# Side-chain replacements in a minibinder against an ArsR/SmtB regulator

The surface this binder covers is a helical face rich in polar and basic side chains, together with the strands beside it. It belongs to a metalloregulator ArsR/SmtB family transcription factor from Eubacteriales. Nothing here is measured: every structure and every effect on binding is a prediction.

Target sequence: MENKELTQEELDAIKNDTIDYKIVERLADIMKALSEPSRIQIIHALSLSEMCVTDLSYALNMTQPLVSHHLRILRNLGLVKYERDGKALIYSLDDEHVLMLYKQGLEHAKEKVQ

Starting binder, 63 residues: GLEKIKEIIEGMTREEAQIYLAAWMAANDVGGNDEMFELGDKMDPLSDEDALAFLEEFIEENQ

This is the structural model for those sequences.
Amino acid sequence: MENKELTQEELDAIKNDTIDYKIVERLADIMKALSEPSRIQIIHALSLSEMCVTDLSYALNMTQPLVSHHLRILRNLGLVKYERDGKALIYSLDDEHVLMLYKQGLEHAKEKVQ
Amino acid sequence: GLEKIKEIIEGMTREEAQIYLAAWMAANDVGGNDEMFELGDKMDPLSDEDALAFLEEFIEENQ
């Protein structure tokens, strides 16, 4: 098919469609945190069920200090949250946007591996 | 010892050092539930130099 060269009008429209740089930086930080495979595994587990550190440690065969470290990074970026349930903190994905981001990335990765 | 720890973490980014601390805690059976979470929160406001010093002191006190 043909290569379409963008008109000046189309280029100006793109130039004027700006995004707040603070949002750009936050998105970049989120993607950087997601580049760590251990954090991906934690997000996957939390996409299936909310859990405490002990359960995550068992489910993922990761030590509790390592799980706790990654959970803190994810919490700081607004990707996970926690609520107290008696003696334990129960972690979950922060909201539906985080779940959808993960699911889309997972689906894309599955296509390229297979 | 402490001198070896200083050499190991020299040149690491802050997160690399925190991951090293987590591995050290697991290998030495140090720390309870969520302790690494609390240590990370204590280190976050520190300068990189002070955070590394905090890490070194923690390991020294728990060997």

At the start, the binder's helix 2 lies across target T63, P65, L66 and H69 and reaches R39, while its helix 3 meets target R72, R75, N76 and Y91. Each mutant is made from the best design so far, the incumbent, and compared with it. All replacements are in the binder.

## 1. Position 34

Is the mutant with D to K at position 34 worth synthesizing for tighter binding?

No, it is predicted to bind worse, and the incumbent stays. Binder D34, in helix 3, only grazes target V53, S68, L89 and Y91. With lysine, the binder has no reliable placement, perhaps because a positive charge suits this basic surface poorly.

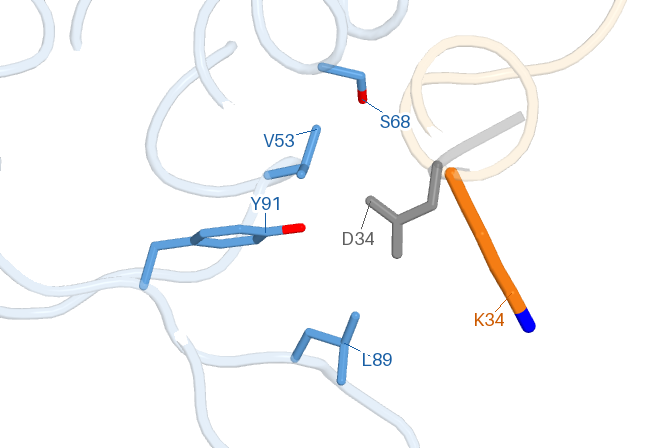
D to K at position 34, overlaid on the incumbent's pose, with the old side chain gray, the new orange and target V53, S68, L89 and Y91 blue. Dashes in these pictures mark polar contacts in a single prediction; only those that persist from model to model count as bonds in the text.

## 2. Positions 15 and 40

Do E to Y at position 15 and G to D at position 40 damage the interface?

Yes, predicted binding suffers. Binder E15, in helix 2, forms a salt bridge with target R39 and a hydrogen bond to H69, while binder G40, in helix 3, brushes target R72. The mutant cannot be placed with confidence. Losing the glutamate's polar contacts is a plausible cause, but the two replacements cannot be judged separately.

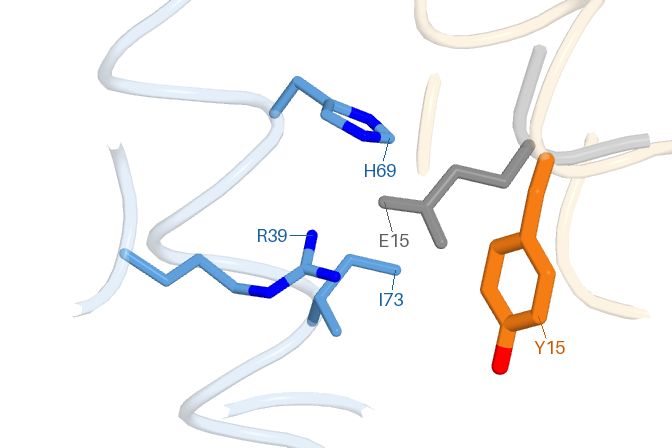
E to Y at position 15, overlaid on the incumbent's pose, with target R39, H69 and I73.

## 3. Position 25

What is the verdict on M to F at position 25?

Unfavourable; computed binding goes down. Binder M25, in helix 2, rests against target P65. A rigid ring may fit less easily than flexible methionine, although the mutant's pose is too uncertain to show this.

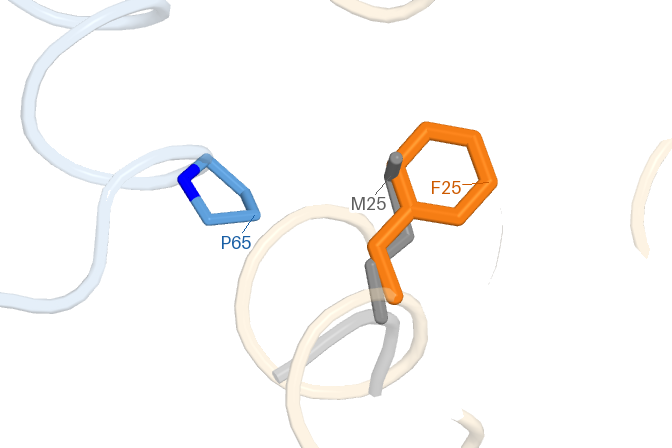
M to F at position 25, beside target P65.

## 4. Position 26

Will A to H at position 26 let the binder engage the target more strongly?

Yes, it is predicted to bind more strongly, and this mutant becomes the incumbent. Binder A26, in helix 2, touches target T63, whereas histidine lies against target P65. Rings often sit well on proline, which may explain the gain.

The wider interface shifts too. Binder A23 meets target P65, binder N33 meets target L89, and binder D41 hydrogen-bonds to target N76. Meanwhile binder M25 and M36 leave target P65, and binder Q18 loses its hydrogen bond to target R72.

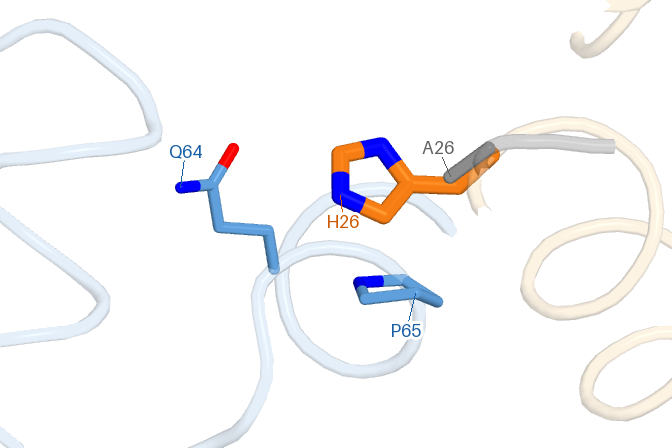
A to H at position 26, with the old binder overlaid on the new pose, near target Q64 and P65.

## 5. Positions 37 and 41

How do F to I at position 37 and D to N at position 41 affect recognition of the target?

Recognition is predicted to suffer. In helix 3, binder F37 lies against target R72 and R75, while isoleucine meets R72 and Y82. Binder N41 keeps the hydrogen bond to target N76, but a hydrogen bond to R72 replaces the aspartate's salt bridge.

Binder D34 gains a salt bridge with target R84, yet binder I19, H26 and M36 lose contacts. The missing ring, the missing charge or both could be responsible.

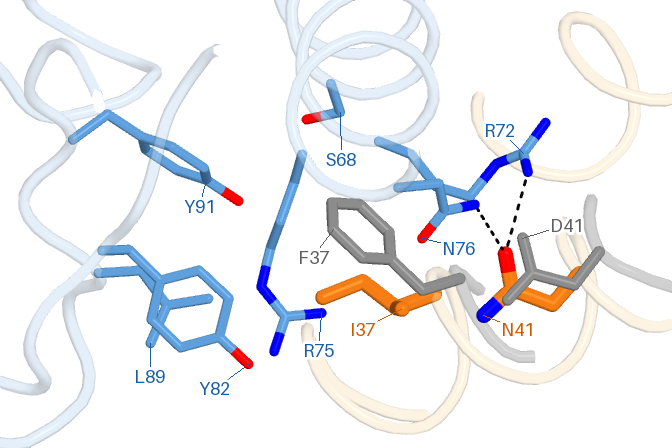
F to I at position 37 and D to N at position 41, with target residues including R72, R75, N76 and Y82.

## 6. Position 33

If tighter binding is the goal, is N to E at position 33 worth making?

Yes, likely so: predicted binding is far better, and the mutant takes over as incumbent. Binder N33, in helix 3, contacts target L89. Glutamate instead leans on target Y91 and hydrogen-bonds to it. Its extra length probably brings a good acceptor within reach of the tyrosine, and its charge may suit the basic surroundings.

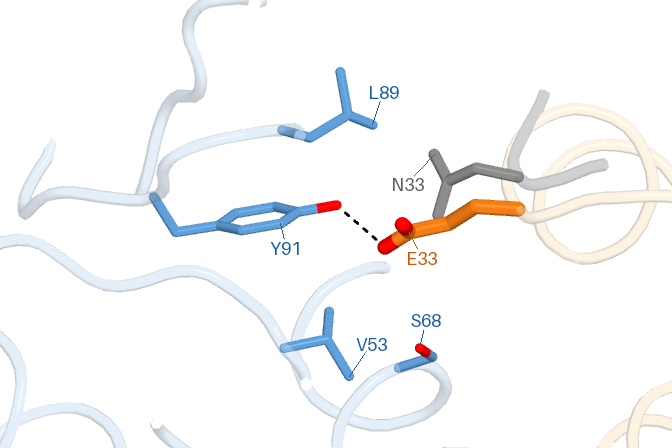
N to E at position 33, with target V53, S68, L89 and Y91.

## 7. Position 1

Does G to N at position 1 harm the interface?

No, binding is expected to hold about level, so the incumbent stays. This position lies in a loop at the binder's amino terminus, where neither residue makes lasting contact with the target.

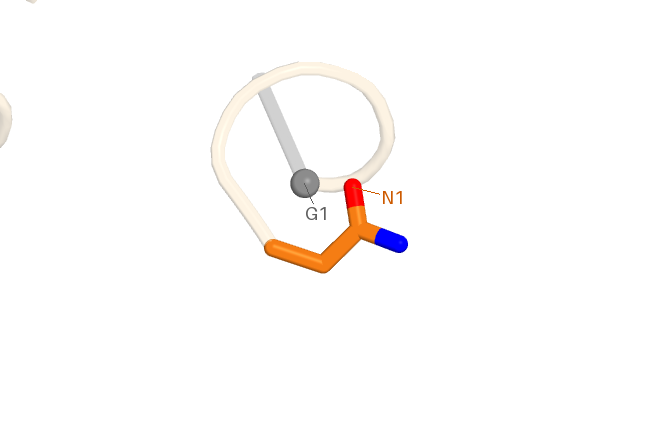
G to N at position 1, with no target residue close enough to draw.

## 8. Positions 37 and 41

What verdict do F to G at position 37 and D to L at position 41 receive?

Very unfavourable; predicted binding falls sharply. In the incumbent, F37 nestles against target S68, L71, R72 and R75, and binder D41 pairs with target R72 and hydrogen-bonds to N76. The mutant has no dependable pose. Glycine offers no side chain for packing and leucine no polar group, so both may contribute.

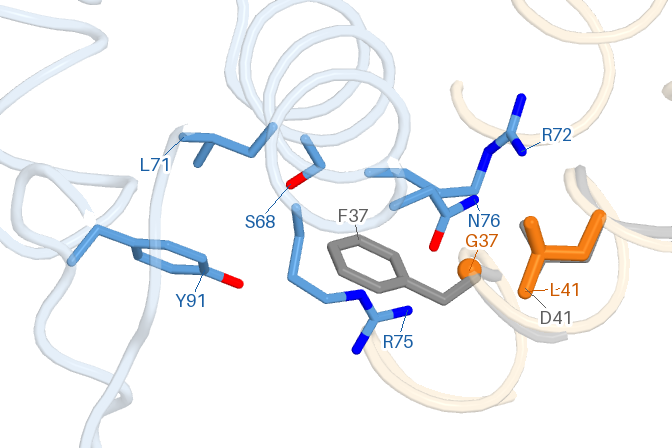
F to G at position 37 and D to L at position 41, overlaid on the incumbent's pose, with target residues including L71, R72, R75 and N76.

## 9. Position 15

Will E to F at position 15 strengthen the binder's hold?

No, the modelled hold is far weaker. Phenylalanine can reproduce neither the glutamate's salt bridge with target R39 nor its hydrogen bond to H69, and no trustworthy arrangement of the complex emerges. Lost polar contacts, added bulk or both may be to blame.

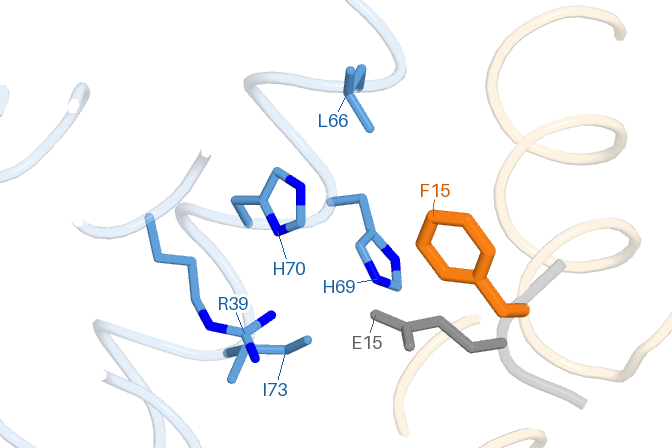
E to F at position 15, with target R39, L66, H69, H70 and I73.

## 10. Position 22

What does A to W at position 22 do to recognition?

Predicted recognition suffers badly. Binder A22, in helix 2, sits against target P65. Tryptophan keeps that contact and adds target S68, but binder E15, I19 and H26 lose their respective contacts with target R39, L66 and P65. The large ring seems to wedge the helix away from the surface.

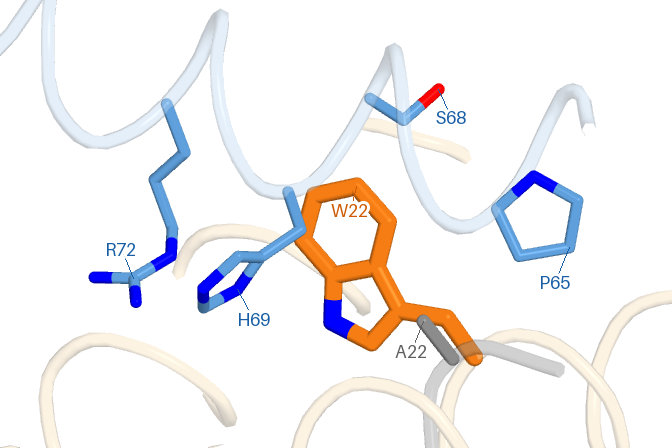
A to W at position 22, with target P65, S68, H69 and R72.

## 11. Position 33

Is E to M at position 33 worth synthesizing for better affinity?

No, it is expected to bind worse. Methionine touches target S68, giving up the glutamate's packing and hydrogen bond with target Y91. Since the two side chains are similar in length, the carboxylate appears to matter beyond reach alone.

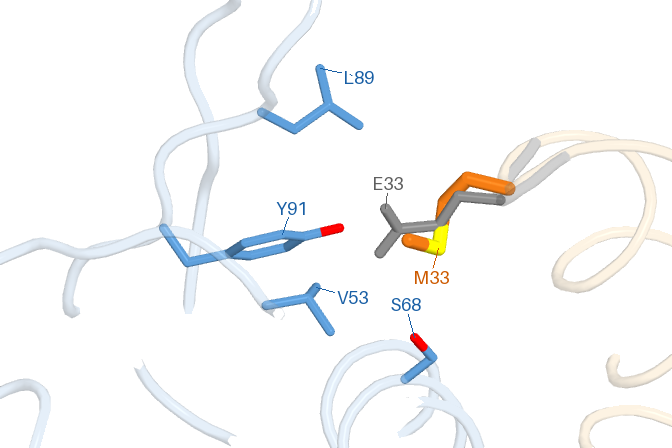
E to M at position 33, with target V53, S68, L89 and Y91.

## 12. Positions 26 and 34

Do H to Y at position 26 and D to E at position 34 damage the interface?

No, they are predicted to benefit binding, and both pass into the new incumbent. Tyrosine covers target Q64 and P65, as histidine does. Binder D34 scarcely reaches target Y82 and R84, whereas the longer glutamate rests on Y82, hydrogen-bonds to it and forms a salt bridge with R84.

Binder E33 also gains contact with target V53, and binder F37 with target Y91. Binder E15 loses its salt bridge with target R39, and binder M36 leaves target S68. The new polar contacts offer a plausible explanation, but neither replacement is tested alone.

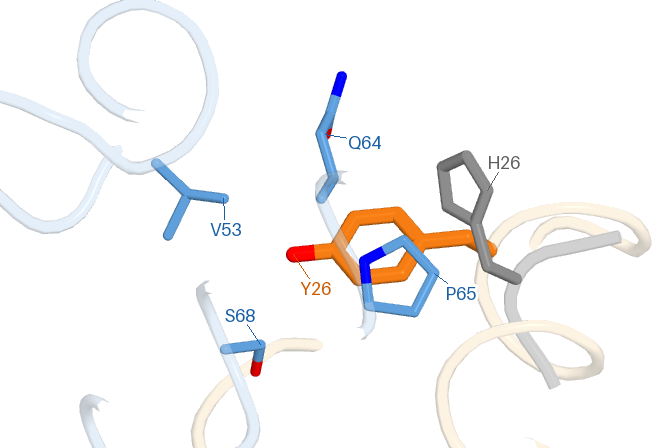
H to Y at position 26, with target V53, Q64, P65 and S68.

## 13. Position 18

How should Q to I at position 18 be judged?

Unfavourably; modelled binding declines. Binder Q18, in helix 2, lies along target H69, while isoleucine only skims H69 and R72. Binder I19 gains contact with target P65, and the backbone of binder G40 hydrogen-bonds to target R72. These gains apparently fail to offset a poorer fit of the shorter, branched side chain.

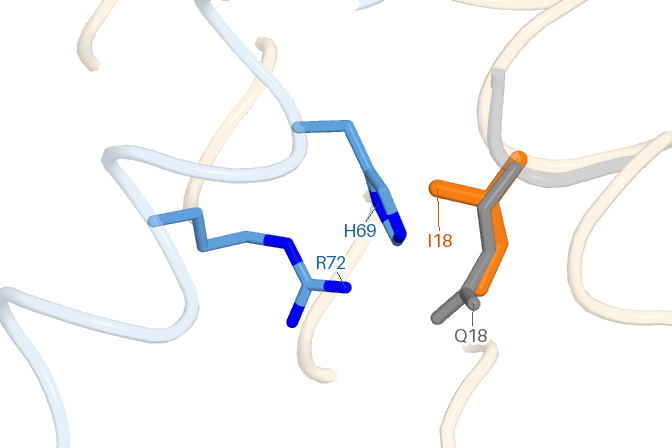
Q to I at position 18, with target H69 and R72.

## 14. Position 15

Will E to L at position 15 make the binder engage more strongly?

No, far less strongly, according to the prediction. Leucine still touches target H69 but cannot make the glutamate's hydrogen bond, and binder Q18 loses its contact with the same histidine. The incumbent already lacks the salt bridge with target R39, which suggests that the polar contact with H69 matters in its own right.

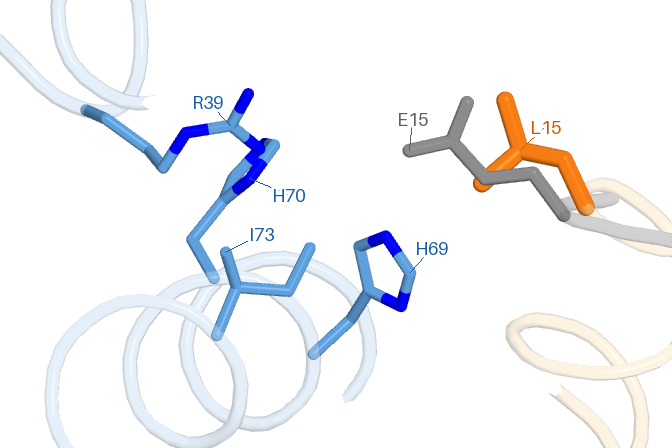
E to L at position 15, with target R39, H69, H70 and I73.

## 15. Positions 37 and 41

How does recognition respond to F to Y at position 37 and D to I at position 41?

It is predicted to suffer greatly. Tyrosine keeps the phenylalanine's contacts with target R72 and R75 but loses L71 and Y91. Isoleucine touches target N76 without the aspartate's hydrogen bond to it or salt bridge to R72. Either loss could outweigh a new hydrogen bond from binder Y26 to target S68.

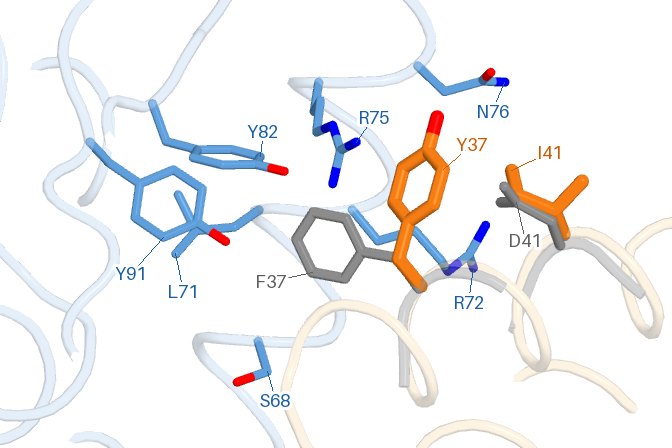
F to Y at position 37 and D to I at position 41, with target residues including L71, R72, R75, N76 and Y91.

## 16. Positions 15 and 40

Is a mutant with E to N at position 15 and G to S at position 40 worth making?

No, its predicted binding is worse, and the incumbent stands. Asparagine keeps a hydrogen bond to target H69 but lacks the glutamate's packing against it. Serine presses on target R72, which glycine hardly reaches, and binder Y26 gains a hydrogen bond to target S68. Glutamate's length or charge may matter, though the serine could share the blame.

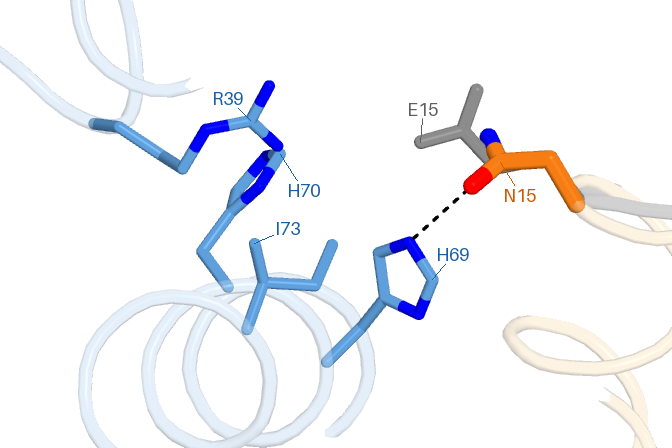
E to N at position 15, with target R39, H69, H70 and I73.

## What does this target want from a binder?

The best design is mutant 12, predicted to bind far better than the start. Its net replacements are A to Y at position 26, N to E at position 33 and D to E at position 34.

Final sequence: GLEKIKEIIEGMTREEAQIYLAAWMYANDVGGEEEMFELGDKMDPLSDEDALAFLEEFIEENQ

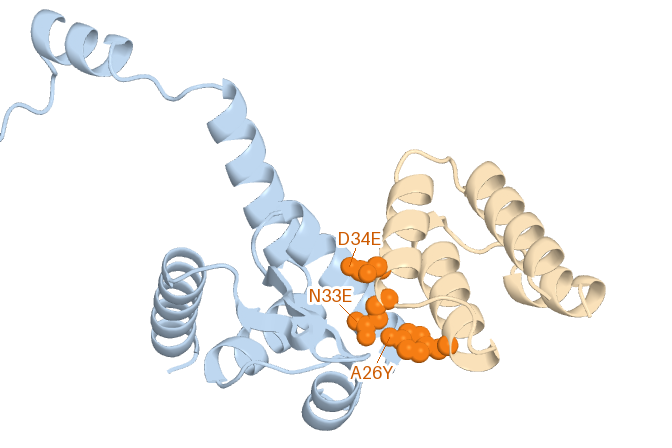
The whole final complex, with the target pale blue, the binder pale orange and side chains that differ from the start as orange spheres.

On binder helix 2, the predictions favour glutamate at position 15, which hydrogen-bonds to target H69 and joins binder Q18 and I19 in packing around it. Target P65 is best covered by small residues, binder A22 and A23, with a ring at position 26.

On helix 3, they favour acidic side chains around a phenylalanine. Binder E33 reaches target Y91, binder E34 reaches target Y82 and R84, and binder D41 and D44 pair with target R72. Between them, binder F37 rests against target L71, R72, R75 and Y91. Positions 37 and 41 only ever change together, so their separate contributions remain uncertain.

The predictions argue against hydrophobic residues at binder position 15, isoleucine at 18, tryptophan at 22, phenylalanine at 25, methionine at 33, lysine at 34, and giving up the F37 and D41 pair.